Interviewer: The target is an anti-sigma factor antagonist from Actinomycetes. What chemical problem does this site pose?

Designer: It mixes greasy side chains with charged and polar ones, on helices and a neighboring loop. A binder has to cover the former without leaving the latter cut off from water and unpaired. The structures here are models, and every verdict on binding is a prediction drawn from them, not a measurement.

Interviewer: The target sequence is: MHEASVDTNDDGALRVTLRGEIDFTNSTEIHKIITDAVSERRPAAVRVDLAGVTFMDSTGIGVLVDAMRVALAAQADFRVENPTRRMLDQLRTTGLLTAFGLE

The starting nanobody, numbered sequentially rather than by an antibody scheme, is: QVQLQESGGGSVQPGGSLTLSCAASGYTSSITAIGWFRQAPGKENEGVAAIYTEDGRTTYADSVKGRFTISRDNAKDTVYLRMNSLKPEDTAIYYCASLGSGPEDRFRFSYWGQGTQVTVSS

What does F107D do?

Designer: Phe107, in the binder's CDR3, lies against target Ser58, Ile61, Gly62, Val65 and Leu96. The mutant is expected to be a weaker binder. It has no reliable pose, probably because a small, charged carboxylate cannot replace a ring on this largely nonpolar patch.

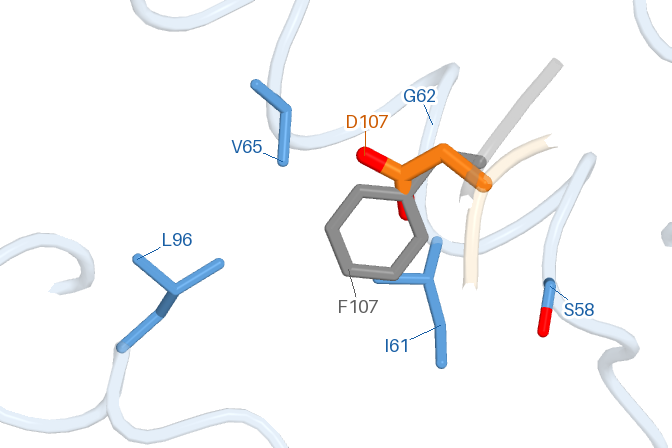
F107D beside target Ser58, Ile61, Gly62, Val65 and Leu96, with the old side chain gray, the new one orange and target residues blue. Dashes in these pictures mark polar contacts in a single prediction; some don't hold up in repeat predictions, and the text doesn't count them.

Interviewer: And F107D together with R57Q and F109Y?

Designer: Besides changing that ring, this replaces CDR2's Arg57, which rests on target Phe55, and CDR3's Phe109, which rests on target Thr59. Predicted binding is reduced, and the placement is uncertain. Asp107 could account for that alone, so we learn little about the other two.

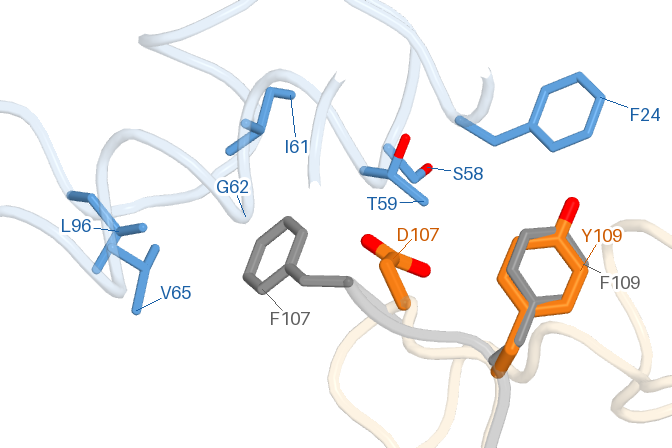
F107D and F109Y overlaid on the earlier pose, near target Phe24, Thr59, Ile61 and Val65.

Interviewer: What about L99Q?

Designer: Leu99 in CDR3 only grazes target Ser58. Predicted binding is essentially unchanged. Gln99 hydrogen-bonds to that serine and framework Glu44 meets target Lys32, but binder Phe109 leaves target Thr59. The gains and the loss may cancel, and the starting sequence remains the working design.

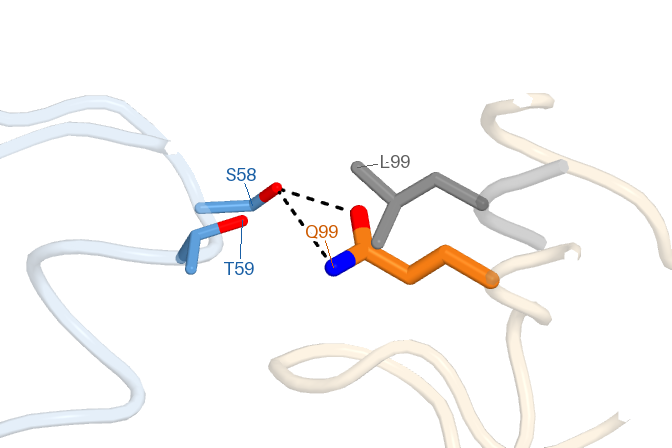
L99Q near target Ser58 and Thr59.

Interviewer: How do R57Y, R106N and F107Q fare together?

Designer: Binder Arg57 touches target Phe55, Phe107 covers the nonpolar patch, and CDR3's Arg106 hydrogen-bonds to the backbone of target Thr94. The combination is expected to hurt. No dependable pose emerges. A polar amide on the patch is a plausible cause, though the edits can't be separated.

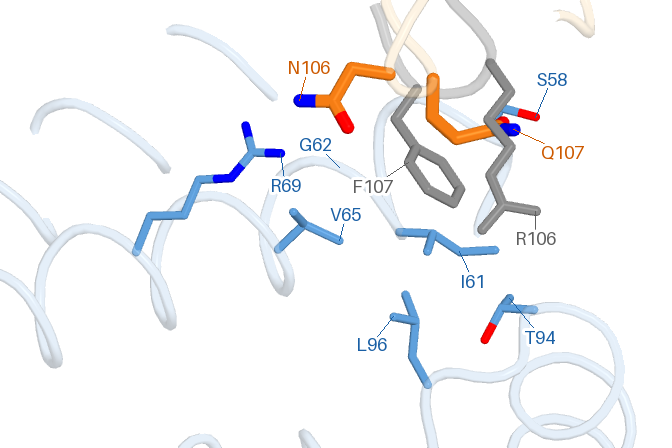
F107Q and R106N overlaid on the earlier pose, near target Ile61, Val65, Thr94 and Leu96.

Interviewer: Suppose the edits are T59Y, R106Q and F107L.

Designer: The binder's Thr59, in CDR2, sits against target Phe24, while Arg106 and Phe107 have the contacts just described. The modelled interaction stays about level, so the working design stands. Tyr59 still meets target Phe24, Gln106 makes a backbone hydrogen bond with target Ser58, and Leu107 covers target Gly62 and Val65. Binder Tyr52 and Arg57 stop packing on target Asp57 and Phe55. Leucine may be tolerated because it remains hydrophobic, though its companions could be compensating.

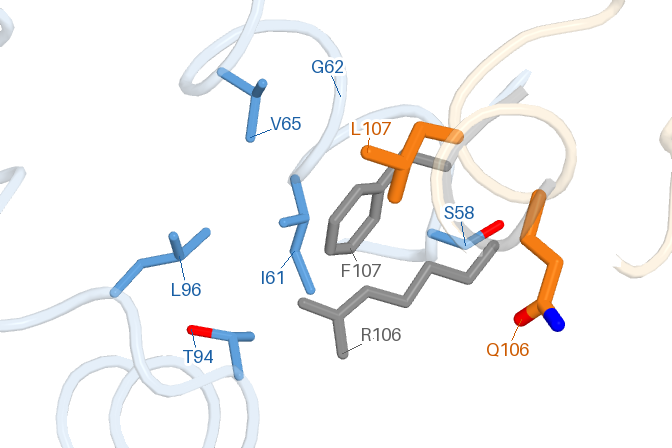
F107L and R106Q near target Ser58, Gly62, Val65 and Thr94.

Interviewer: What happens with T59H, L99Q and P103L?

Designer: Binder Thr59 contacts target Phe24, Leu99 brushes target Ser58, and CDR3's Pro103 has no lasting contact. This mutant is expected to be a much stronger binder and becomes the working design. His59 keeps the Phe24 contact while packing on and hydrogen-bonding to target Asp23. Gln99 bonds to target Ser58, and Leu103 stays clear. Binder Glu44 gains target Lys32, while Tyr52 eases off target Asp57.

Histidine offers both a ring and a hydrogen-bond donor, which may suit neighboring aromatic and acidic residues. L99Q alone is neutral, suggesting the other edits matter, but neither is isolated.

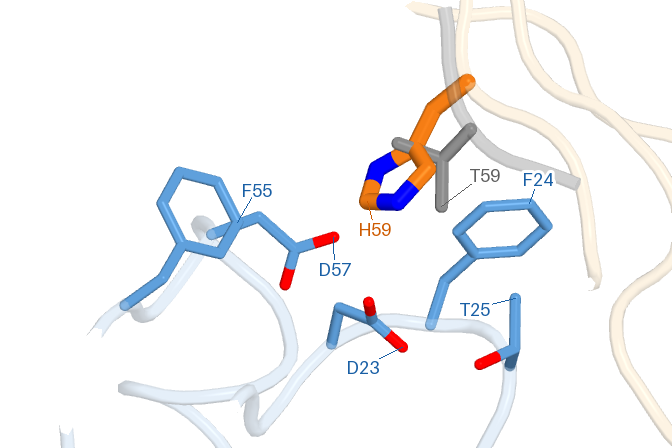
T59H near target Asp23, Phe24, Thr25, Phe55 and Asp57.

Interviewer: From there, what does G100H do?

Designer: Gly100 in CDR3 has no persistent contact with the target. The edit is computed to be favorable and joins the working design. His100 has none either, so contacts don't explain the gain. Replacing a flexible glycine might steady the loop.

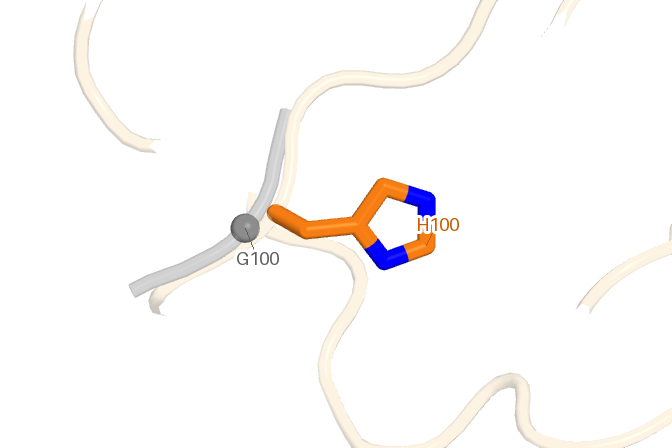
G100H, with no target residue close enough to draw.

Interviewer: And R106F?

Designer: Binder Arg106 donates a hydrogen bond to the backbone of target Thr94. The modelled interaction gets much weaker, with no trustworthy pose left. A rigid ring with no donor probably fits poorly where a flexible, polar side chain reaches the backbone.

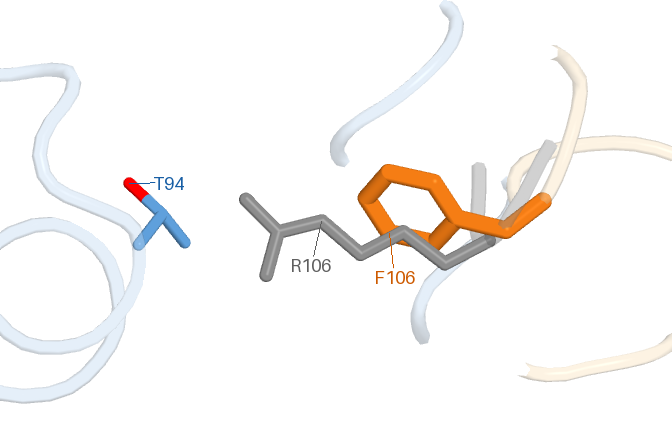
R106F beside target Thr94.

Interviewer: Take A50K, F107D and F109I.

Designer: CDR2's Ala50 touches target Phe24. Binder Phe107 covers target Ile61, Gly62, Val65, Thr94 and Leu96, and Phe109 now contacts target Phe24 and Thr59. Predicted binding is sharply reduced. The nanobody sits differently: Lys50 forms a salt bridge with target Asp23 and touches Thr25, while Asp107 and Ile109 hold no steady contact. A new ion pair apparently cannot make up for losing both rings.

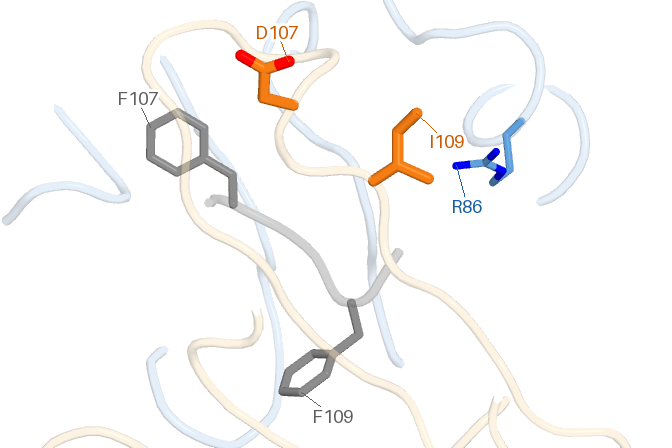
F107D and F109I near target Arg86, with the old binder laid onto the new pose.

Interviewer: What about Y52H with D105E?

Designer: Tyr52 in CDR2 just skims target Asp57, and Asp105 in CDR3 has no regular partner. The pair is expected to help, and both enter the working design. Neither new residue makes a stable contact, and binder His59 and Phe107 stop packing on target Asp23 and Thr94, respectively. The contacts offer no explanation, and neither edit can take sole credit.

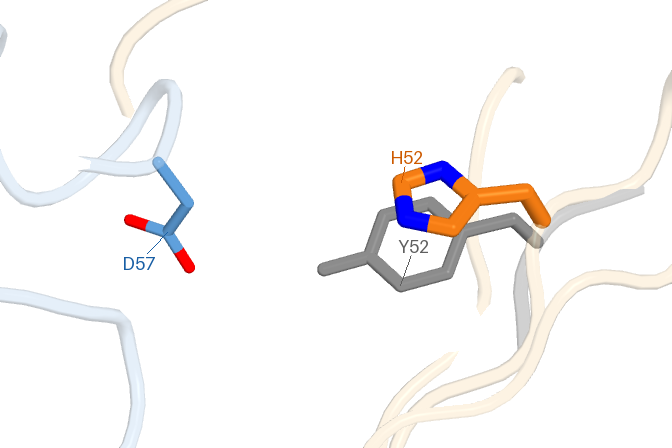
Y52H beside target Asp57.

Interviewer: How about F107K and F109H?

Designer: Binder Phe107 rests on target Ile61, Gly62, Val65 and Leu96, and Phe109 on target Thr59. The result is computed to be strongly unfavorable, and the model can't settle on a pose. Positive charge seems no more welcome on the patch than negative, although His109 may contribute.

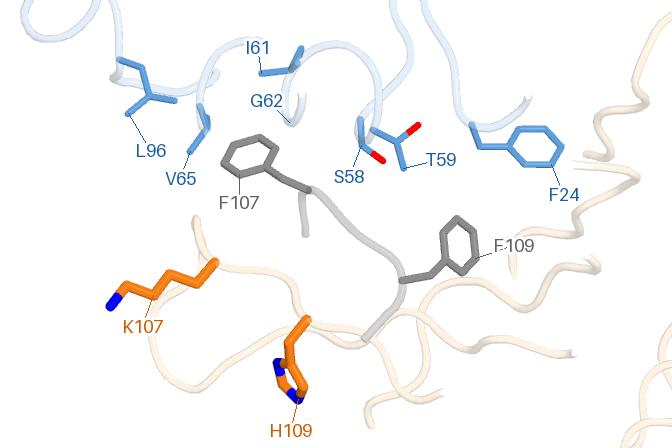
F107K and F109H overlaid on the earlier pose, near target Thr59, Ile61, Val65 and Leu96.

Interviewer: And F107Y with R108W?

Designer: Binder Phe107 occupies the patch, and CDR3's Arg108 forms a salt bridge with target Asp66, despite lying near the like-charged target Arg69. A much weaker binder is expected. Tyr107 touches target Ser58, Ile61 and Gly62 but not Val65 or Leu96, and Trp108 merely grazes target Thr59, Asp66 and Arg69. The lost salt bridge and a hydroxyl on a greasy surface could both be costly.

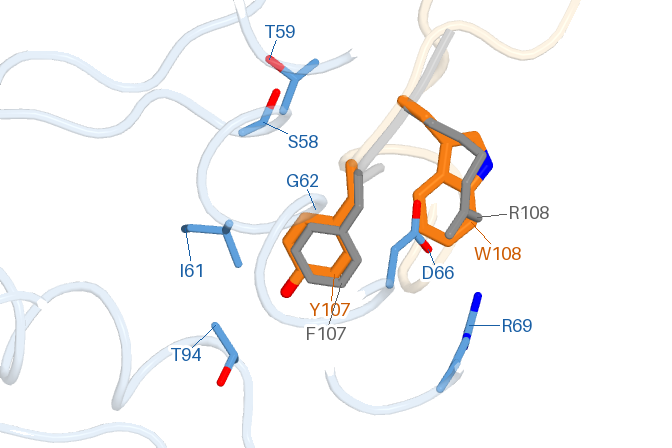
F107Y and R108W near target Ser58, Ile61, Gly62, Asp66 and Arg69.

Interviewer: What comes of H52Y and R106A?

Designer: Binder His52 has no steady contact, while Arg106 makes a backbone hydrogen bond with target Ser58 and also bonds to the backbone of target Thr94. This is expected to hurt badly, and no convincing pose remains. Earlier designs dock with Tyr52, so suspicion falls on alanine, which lacks arginine's reach and side-chain donors.

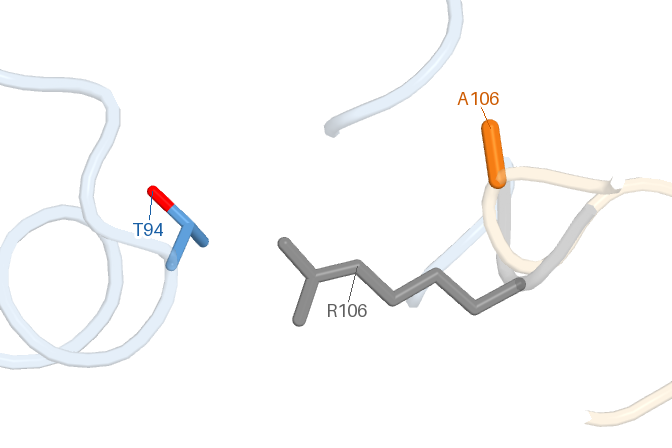
R106A overlaid on the earlier pose, beside target Thr94.

Interviewer: What do F107T and R108D do?

Designer: They replace the binder's ring on the patch and its partner for target Asp66. Predicted binding falls steeply, leaving the placement unresolved. Threonine is probably too small and polar, and Asp108 would face another acid, even with target Arg69 nearby.

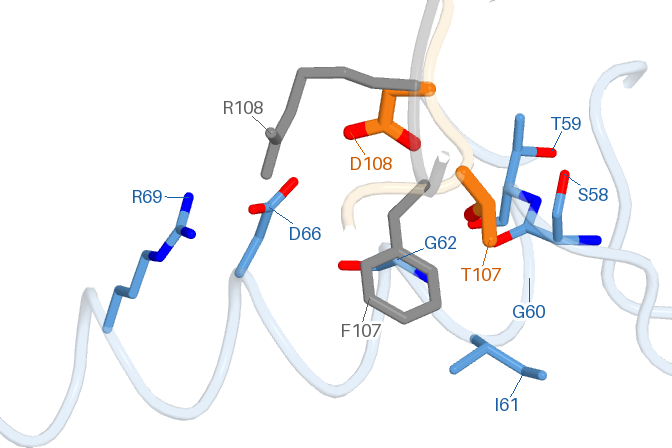
F107T and R108D overlaid on the earlier pose, near target Ile61, Gly62, Asp66 and Arg69.

Interviewer: Consider A50K, E104W and R106L.

Designer: Binder Ala50 touches target Phe24, CDR3's Glu104 forms a salt bridge with target Arg69, and Arg106 bonds to target Ser58 and Thr94. The modelled interaction gets weaker. Lys50 keeps the Phe24 contact and pairs with target Asp57, Trp104 lies on target Val65, and Leu106 retains only the backbone bond with Ser58. Giving up the Arg69 and Thr94 interactions may outweigh the additions.

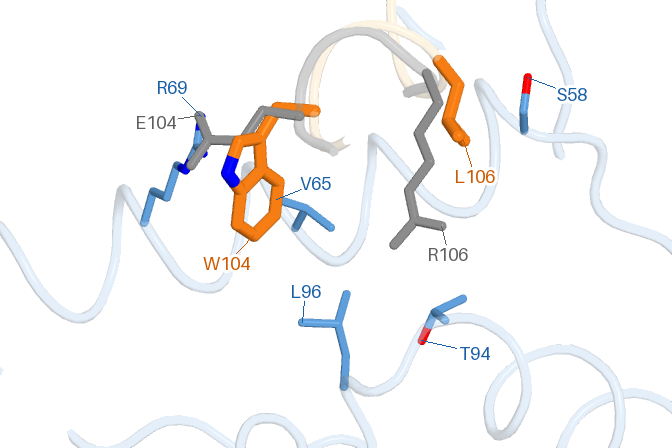
R106L and E104W near target Ser58, Val65, Arg69 and Thr94.

Interviewer: And A50R, F107Y and F109D?

Designer: Binder Ala50 meets target Phe24, Phe107 the patch, and Phe109 target Thr59. Together the edits are computed to be highly unfavorable, with no credible pose. Three nonpolar residues become more polar or charged, which probably disrupts packing, but the blame can't be divided.

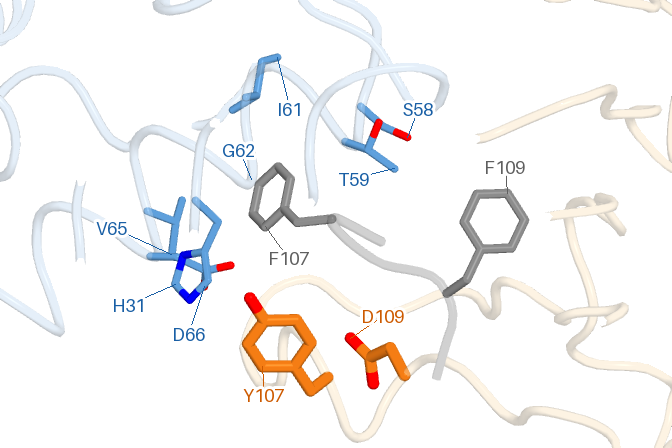
F107Y and F109D overlaid on the earlier pose, near target Thr59, Ile61, Val65 and Asp66.

Interviewer: Which design comes out best overall?

Designer: The one carrying Y52H, T59H, L99Q, G100H, P103L and D105E. It is expected to be a much stronger binder than the start, and its interface is modelled with confidence.

Its sequence is: QVQLQESGGGSVQPGGSLTLSCAASGYTSSITAIGWFRQAPGKENEGVAAIHTEDGRTHYADSVKGRFTISRDNAKDTVYLRMNSLKPEDTAIYYCASQHSGLEERFRFSYWGQGTQVTVSS

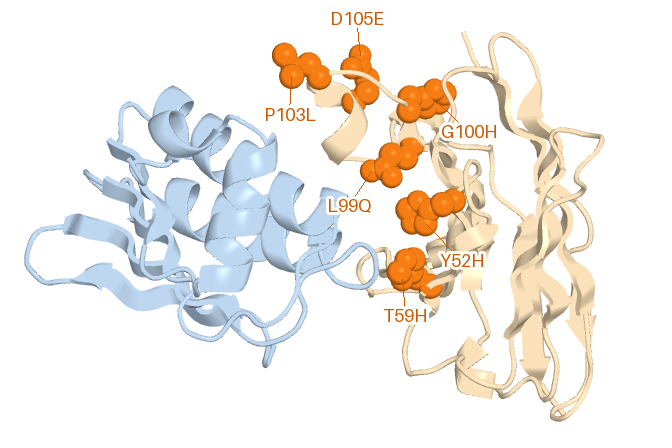
The final complex, with the target pale blue, the binder pale orange and side chains that differ from the start as orange spheres.

Interviewer: So what does this target want from a binder?

Designer: The predictions favor a hydrophobic side chain at binder position 107, over target Ile61, Gly62, Val65 and Leu96. Phenylalanine is the best supported, and leucine is tolerated in one combination. Around it they favor a long polar residue at 106, with arginine reaching the backbone of target Thr94, and two salt bridges: binder Arg108 to target Asp66, and binder Glu104 to target Arg69. Binder Gln99 bonds to target Ser58, and Phe109 covers target Thr59.

Target Phe24 is enclosed by binder Phe37, Ala50 and His59, while framework Ala61 meets target Thr25 and Glu44 meets target Glu29 and Lys32. Binder positions without direct contacts, such as 100, are also worth varying.

The predictions argue against charged or small polar residues at 107 and nonpolar ones at 106. Mutants that give up either salt bridge, replace Phe109 or put a large base at 50 also have reduced predicted binding, though those edits always come with others.